# Reading a Binder Interface Through Its Mutants: Polygalacturonase

Target, polygalacturonase from Fagaceae (possibly one domain of it): MAFFPSRTASDIHFENIIMNNVSNPILIDQGYCPNSQCSNQSPSKVKISNVSFKNIKGTSSTKEAVKLICSNGVPCQQVVVADIDLVYKGAGGSATSTSVNVKPTVSGKQNPPACTPKQ

Starting binder, a 91-residue minibinder: LNYKEVTVTIVLKVGASALTVYAYDLDKNGNKTDKVVAKVTFDKGEDDKKSLTIKANDKDNPVANGSVVIEFVDDDDGKVLDWFIIKLAAN

Here is the predicted structure of the unmutated complex.
Amino acid sequence: MAFFPSRTASDIHFENIIMNNVSNPILIDQGYCPNSQCSNQSPSKVKISNVSFKNIKGTSSTKEAVKLICSNGVPCQQVVVADIDLVYKGAGGSATSTSVNVKPTVSGKQNPPACTPKQ
Amino acid sequence: LNYKEVTVTIVLKVGASALTVYAYDLDKNGNKTDKVVAKVTFDKGEDDKKSLTIKANDKDNPVANGSVVIEFVDDDDGKVLDWFIIKLAAN
């Protein structure tokens, strides 16, 4: 589905990274933004594909260490999440992984545990 | 890990107006700032594939808080046609 001319962003690779107390260390966000805080458009219609997050370790300053929020009409595709070990030591429990409108290919160590994608 | 540059491959079908893809630095609250850390322009009528390269640890123009918003802007009227946010690795 496209409301405007098709646009894609692809070939985005994050590999072999050590995170030291990093906010949202693994992040894609195409979701709704409050009007005054991002852009005036919601939701995004950019097709995001061929994205990898591989061998990413360390500490997250946010409980949501993995946050992959893709658009309903244009799900992210060919997203790889491999060998992730991100620890959250703050209040409220262990690190979490959130995936919306994406079914990442998951392999190797997964801390936080991989989320079952919604949709 | 310090680093890196991140390259995003952008493919567009460009219509009657030129289109610029901007990466804007975000502040600590996730709000867009006026700081452009990378851009690439597609001329009108250009169906093309271009790379947007963002150097998170650039000495002159770093990504301050580790995230950017990527905006697709119509150059004739300045309208933001689309966007997304990504994290870059930070120190």

All structures and binding effects here are computational predictions; none was measured in an experiment.

## Strands 5 and 6: positions 82, 84 and 72

The first mutant had one replacement, aspartate 82 to serine, in the binder's strand 6. It was predicted to bind about as tightly as the parent sequence, which stayed in place. Asp82 had hydrogen-bonded to the target's Ser44 and to the backbone of Lys45 and Val46. Ser82 bonded to the target's Arg7 instead and still touched Val46. Perhaps a small polar side chain can find a substitute partner in this polar stretch of the target.

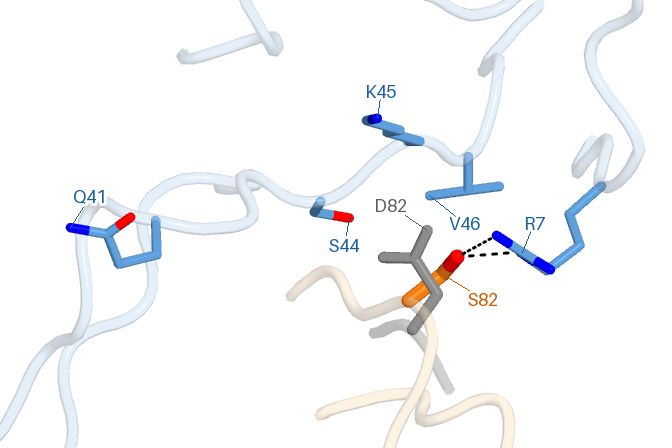
Close-up of aspartate 82 to serine, with the old side chain gray, the new one orange and the target's Arg7, Gln41, Ser44, Lys45 and Val46 blue. Here and below, any dashes link polar atoms that lie close in one sampled model; some don't hold up in repeat predictions, and the text doesn't count them.

The second mutant changed phenylalanine 84 to glutamine, also in strand 6. The modelled interface deteriorated badly, and the replacement was dropped. Phe84 had sat against the target's Ala9, Val46 and Ile48. Gln84 kept only Ile48, gained a hydrogen bond to the target's Gln30, and the binder shifted on the surface. The likely reason is polarity: an amide is a poor substitute for an aromatic ring on a largely nonpolar patch.

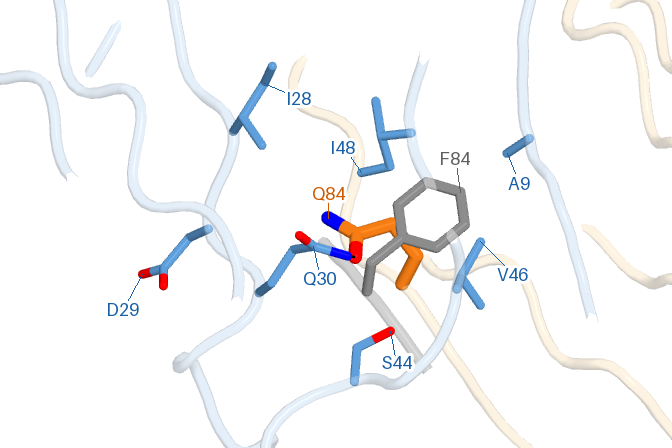
Close-up of phenylalanine 84 to glutamine, with the target's Ala9, Ile28, Asp29, Gln30, Ser44, Val46 and Ile48.

Next came phenylalanine 72 to arginine, in neighboring strand 5. This mutant was predicted to bind far more weakly, so the parent sequence was unchanged. Phe72 had rested on the target's Arg7 and Val46. With Arg72 the model could not settle on a reliable placement, so no new contacts can be read. One plausible cause is charge, since the replacement brought a second positive group toward Arg7.

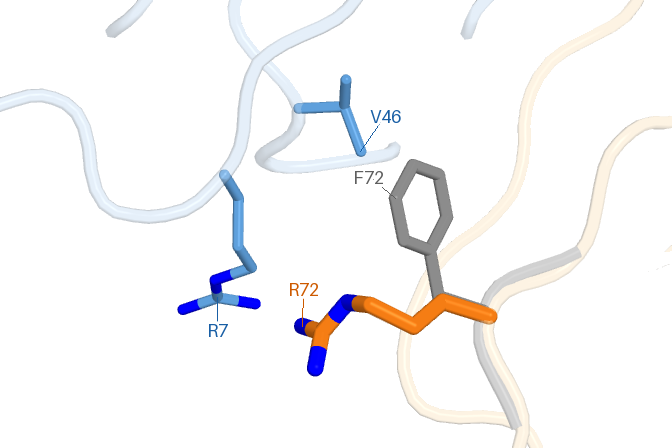
Close-up of phenylalanine 72 to arginine, with the target's Arg7 and Val46.

## Position 85 and the N-terminal segment

In the fourth mutant, isoleucine 85 in strand 6 became aspartate. It was predicted to bind more weakly than the parent sequence and was not kept. Ile85 had lain against the target's Leu27 and Asp29, with its backbone paired to Asp29. Asp85 kept the backbone pairing but lost Leu27, and it set a negative charge beside the target's own Asp29. New contacts from the binder's Tyr3 and Trp83 did not make up the difference. A charged group probably suits this spot poorly.

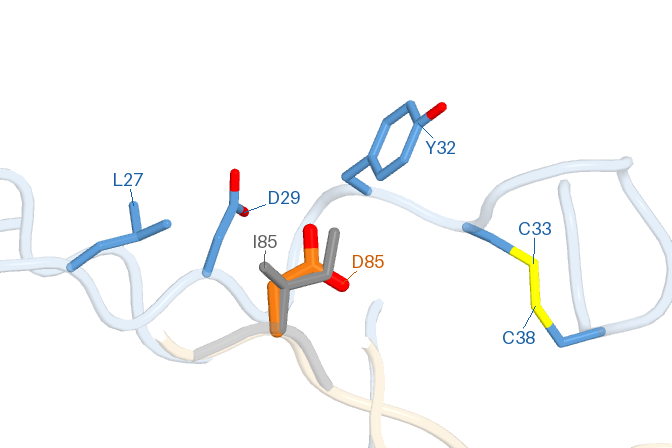
Close-up of isoleucine 85 to aspartate, with the target's Leu27, Asp29, Tyr32, Cys33 and Cys38.

The fifth mutant combined two replacements, lysine 4 to methionine in a loop and leucine 12 to isoleucine in strand 1. Predicted binding was essentially level, and neither was adopted. Lys4 had only brushed the target's Glu15, and Met4 held nothing steadily. Leu12 had touched the target's Arg7, a contact Ile12 lost. Meanwhile the binder's Trp83 reached the target's Cys38, and Ile85 reached Pro34. These small losses and gains may have offset each other, but the pair cannot be separated here.

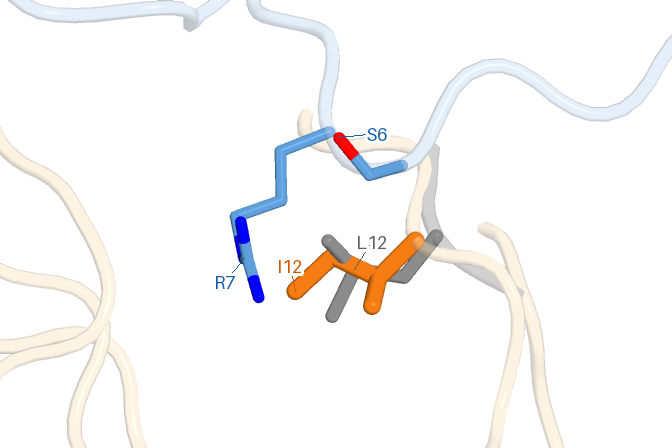
Close-up of leucine 12 to isoleucine, with the target's Ser6 and Arg7.

Position 4 was then changed alone, lysine 4 to arginine. The modelled interface was again about as good as before, and the parent sequence stood. Arg4 made no lasting contact, although the oppositely charged Glu15 of the target was nearby. The binder's Tyr3 did gain contacts with the target's Phe14 and Ile17. Position 4 probably lies too far out on the edge for its side chain to matter much.

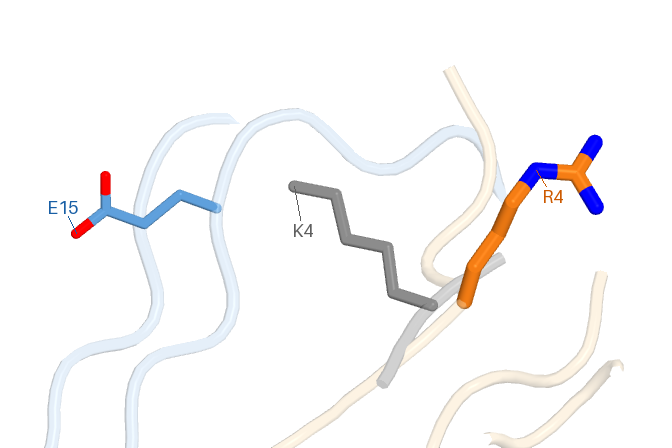
Close-up of lysine 4 to arginine, with the target's Glu15.

The seventh mutant returned to strand 6 with isoleucine 85 to asparagine. It was predicted to bind more weakly, and Ile85 was retained. Asn85 preserved the backbone pairing with the target's Asp29 and touched Tyr32, but lost the contact with Leu27. Asparagine has no charge, so repulsion from Asp29 cannot be the whole story for this position. Polarity beside Leu27 is the likelier common problem.

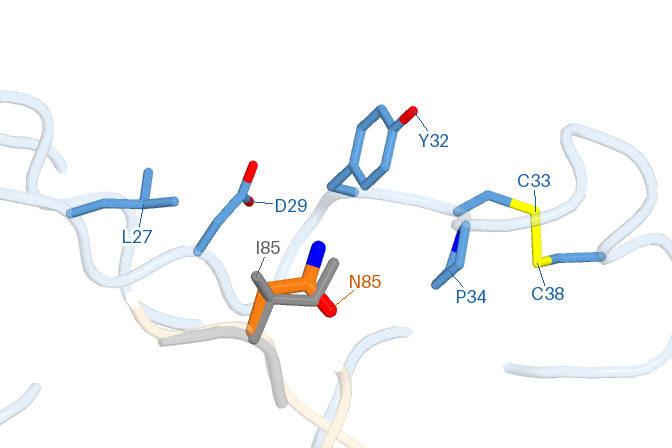
Close-up of isoleucine 85 to asparagine, with the target's Leu27, Asp29, Tyr32, Cys33, Pro34 and Cys38.

## Around the target's Arg7: positions 72, 81 and 82

The next mutant paired phenylalanine 72 to methionine with aspartate 82 to glutamine. The prediction was much weaker binding, and both replacements were discarded. The parent's Phe72 contacts with the target's Arg7 and Val46, and Asp82's hydrogen bonds around Ser44 to Val46, were both put at stake. No dependable placement emerged, so the contacts cannot show which replacement did the harm. Methionine is nonpolar but lacks an aromatic ring, and glutamine is polar but longer and uncharged; either change could have contributed.

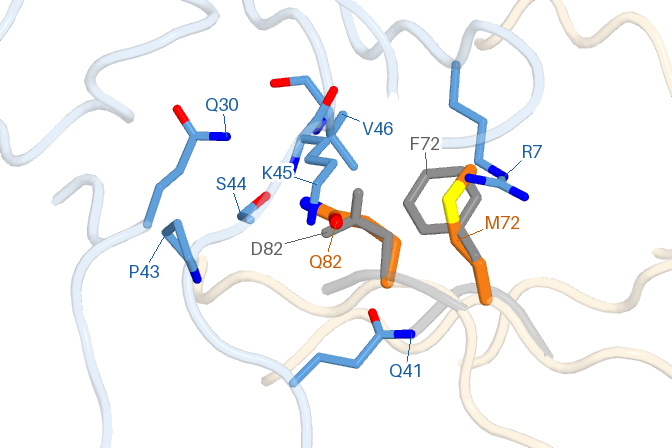
Close-up of aspartate 82 to glutamine and phenylalanine 72 to methionine, the mutant laid onto the earlier design's pose, with the target's Arg7, Gln30, Gln41, Pro43, Ser44, Lys45 and Val46.

The ninth mutant joined leucine 81 to threonine, in strand 6, with alanine 89 to valine, in the C-terminal loop. It came out about even with the parent sequence, which was not altered. Leu81 had touched the target's Arg7 and used its backbone to bond to Gln41; Thr81 instead hydrogen-bonded to Arg7. Val89 settled against the target's Met19, which Ala89 had hardly reached. The binder's Asp82 lost one hydrogen bond, to the backbone of Val46. Gains and losses may have balanced, though the two replacements were not tested apart.

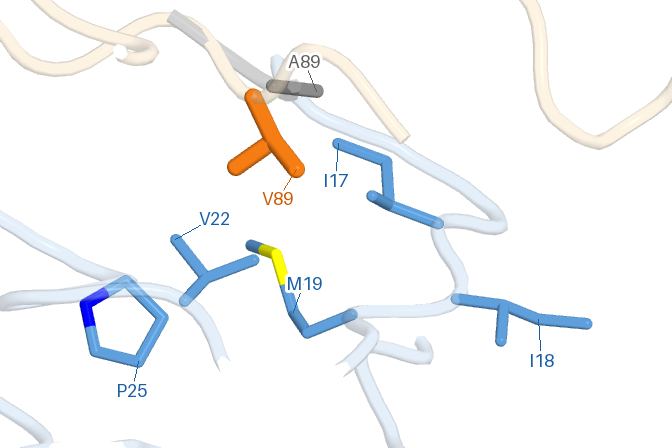
Close-up of alanine 89 to valine, with the target's Ile17, Ile18, Met19, Val22 and Pro25.

Then aspartate 82 was changed to leucine, on its own. The modelled interface worsened greatly, and Asp82 stayed. No trustworthy arrangement of Leu82 on the target was found. A nonpolar side chain cannot form the hydrogen bonds that Asp82 made to Ser44 and the neighboring backbone, which probably explains the drop. Serine, small and polar, had been tolerated at the same place.

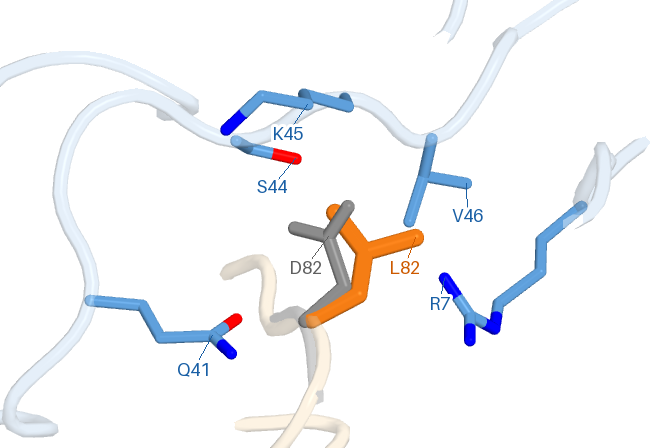
Close-up of aspartate 82 to leucine, the mutant laid onto the earlier design's pose, with the target's Arg7, Gln41, Ser44, Lys45 and Val46.

## The C-terminal loop and strand 1

The eleventh mutant changed leucine 88 to isoleucine, in the loop after strand 6. It was predicted to bind more tightly, and Ile88 became part of the parent sequence. Before and after, residue 88 only grazed the target's Phe14. The visible gains were at the binder's other end: Leu1 and Tyr3 formed backbone pairings with the target's Asn16 and Ile18, and Tyr3 touched Met19. With one replacement the credit is clear, but the contacts do not show how residue 88 produced the effect.

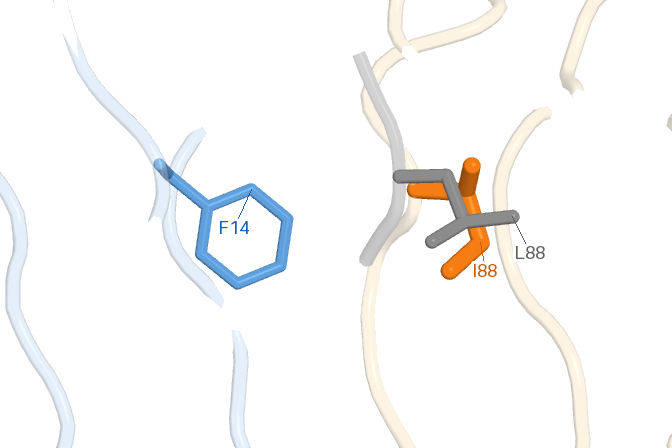
Close-up of leucine 88 to isoleucine, with the target's Phe14.

Strand 1 came next, with valine 11 to isoleucine. Predicted binding hardly moved, and Val11 was kept. Both side chains touched the target's Asp11, and both residues paired through the backbone with Ser10. One extra carbon on an already nonpolar side chain apparently added little here.

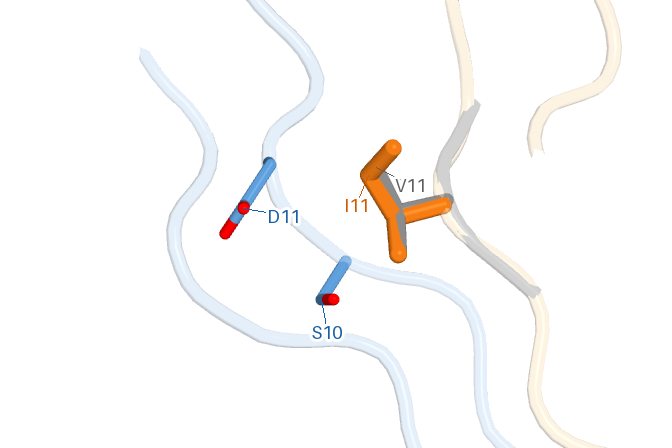
Close-up of valine 11 to isoleucine, with the target's Ser10 and Asp11.

## Strand 6, positions 81 to 87

The following mutant combined leucine 81 to glutamine with aspartate 82 to tryptophan. It was predicted to bind far more weakly, and the parent sequence was left as it was. Neither new side chain held a steady contact, while Asp82's hydrogen bonds to the target's Ser44, Lys45 and Val46 vanished. The binder moved, and the N-terminal pairings to Asn16 and Ile18 were lost. A large, mostly nonpolar ring at position 82 is a reasonable suspect, given the leucine result, but glutamine 81 may share the blame.

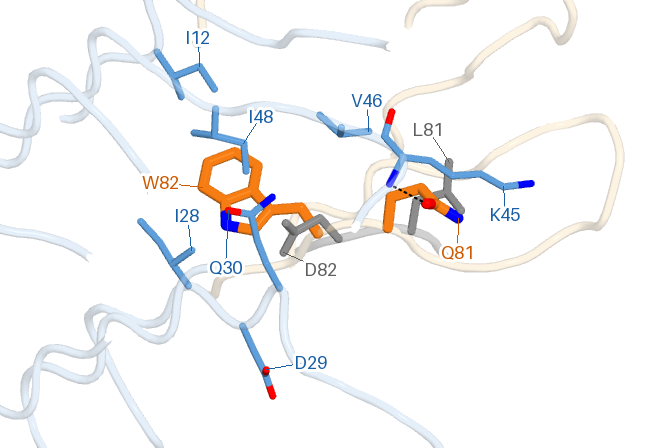
Close-up of aspartate 82 to tryptophan and leucine 81 to glutamine, the old binder laid onto the new pose, with the target's Ile12, Ile28, Asp29, Gln30, Lys45, Val46 and Ile48.

Another double mutant brought tryptophan 83 to phenylalanine together with lysine 87 to alanine. The modelled interface improved, and both replacements entered the parent sequence. Trp83 had covered much of the target from Gln30 to Cys38, and Ser44; Phe83 kept chiefly its backbone hydrogen bond to Ser44. Lys87 had bonded to Ser23 and leaned on Asn24, Pro25 and Leu27. Ala87 kept the backbone pairing and contact with Leu27. Fewer contacts accompanied a better prediction, which the contacts themselves do not explain.

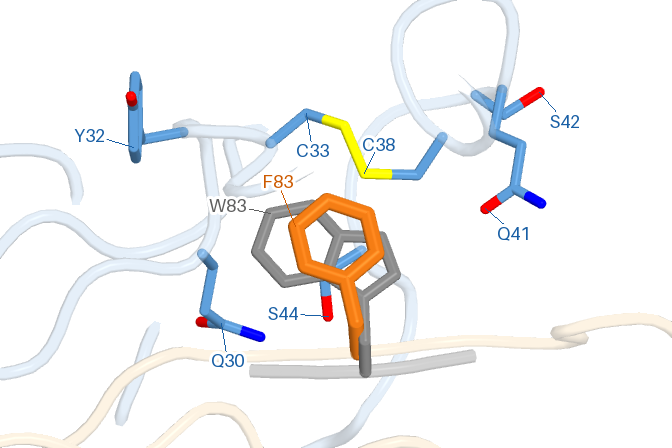
Close-up of tryptophan 83 to phenylalanine, with the target's Gln30, Tyr32, Cys33, Cys38, Gln41, Ser42 and Ser44.

Position 83 was then reversed, phenylalanine 83 to tryptophan, with Ala87 still present. The result was about equal, and Phe83 was retained. Trp83 regained the target's Gln30 and Gly31, but the binder's Asp82 lost its salt bridge with the target's Arg7. Either aromatic ring seems to serve here. By inference, most of the preceding gain came from alanine 87, though that replacement was never tested alone.

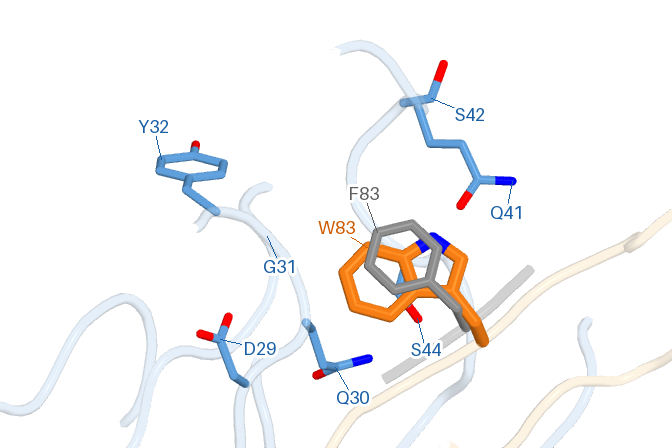
Close-up of phenylalanine 83 to tryptophan, with the target's Asp29, Gln30, Gly31, Tyr32, Gln41, Ser42 and Ser44.

## The C-terminal loop again, and positions 71 and 85

In the next mutant, isoleucine 88 became valine. It was predicted to bind more tightly still, and Val88 joined the parent sequence. Residue 88 again just grazed the target's Phe14. Elsewhere, the binder's Val80 met the target's Gln37 and Cys38, and Phe83 met Gln30. Isoleucine and valine are both branched next to the backbone, unlike leucine, which may matter more than direct contact; this remains a guess.

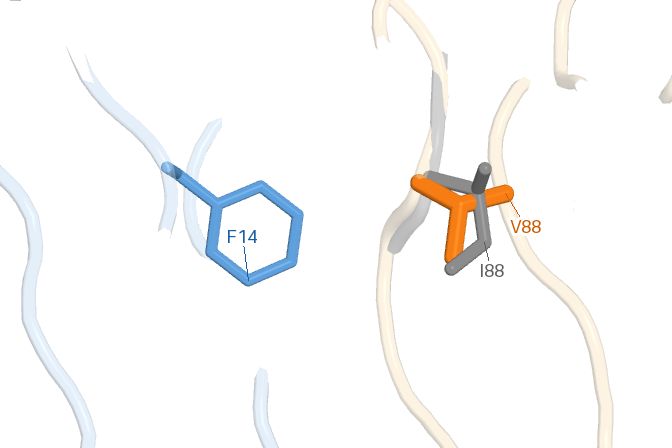
Close-up of isoleucine 88 to valine, with the target's Phe14.

The last mutant combined glutamate 71 to leucine, in strand 5, with isoleucine 85 to methionine. It was predicted to bind more weakly, and neither replacement was taken up. Glu71 had hydrogen-bonded to the target's Asn35; Leu71 only skimmed Gln37. Met85 kept the backbone pairing with Asp29 and the contact with Tyr32, but lost Leu27 and Pro34. The lost hydrogen bond and the lost nonpolar contacts may both have counted, and their shares are unknown.

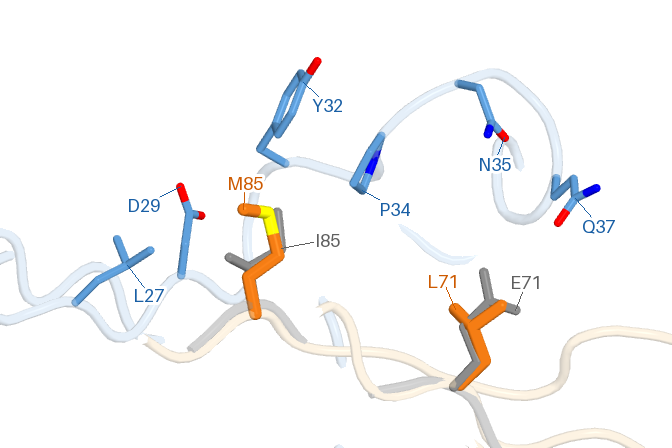
Close-up of isoleucine 85 to methionine and glutamate 71 to leucine, with the target's Leu27, Asp29, Tyr32, Pro34, Asn35 and Gln37.

## The whole complex

The best design overall was the parent sequence with Val88, Phe83 and Ala87, predicted to bind far more tightly than the starting binder.

Final binder: LNYKEVTVTIVLKVGASALTVYAYDLDKNGNKTDKVVAKVTFDKGEDDKKSLTIKANDKDNPVANGSVVIEFVDDDDGKVLDFFIIAVAAN

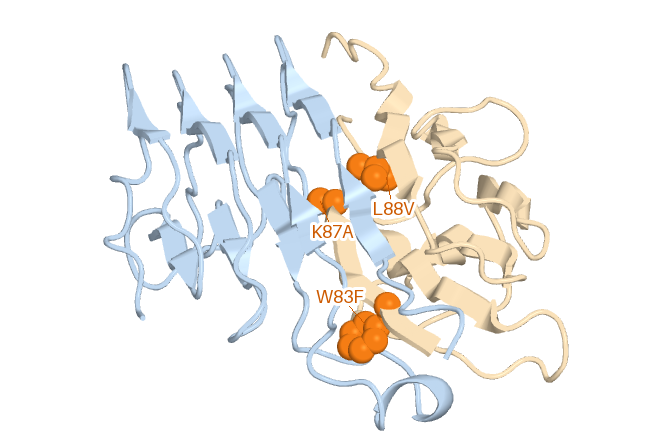
The whole final complex, with the target pale blue, the binder pale orange and the side chains that differ from the start shown as orange spheres.

## What this target wants from a binder

The predictions favor a strand 6 that alternates in character. At position 84, keep a large aromatic side chain for the target's Ala9, Val46 and Ile48; glutamine failed there. At position 85, keep isoleucine near Leu27. Aspartate and asparagine were both worse, and methionine fared no better, though only in company with a change at 71. At position 82, favor a small polar side chain facing Ser44 to Val46: aspartate and serine were level, while leucine was much worse. Glutamine and tryptophan also accompanied poor results, but never alone.

At position 83, either phenylalanine or tryptophan appears suitable. At position 87, alanine is favored over lysine, with the caution that it arrived alongside another replacement. At position 88, valine was preferred to isoleucine, and isoleucine to leucine, for reasons the contacts leave open.

In strand 5, phenylalanine 72 is worth keeping against Arg7 and Val46. Avoid a positive charge there; methionine is doubtful. Glutamate 71, which bonds to Asn35, is best left alone until it is tested singly. Positions 4 and 11 tolerated their replacements and offer little leverage. Above all, a new contact is not a gain in itself: several mutants added contacts and were still predicted to bind no better.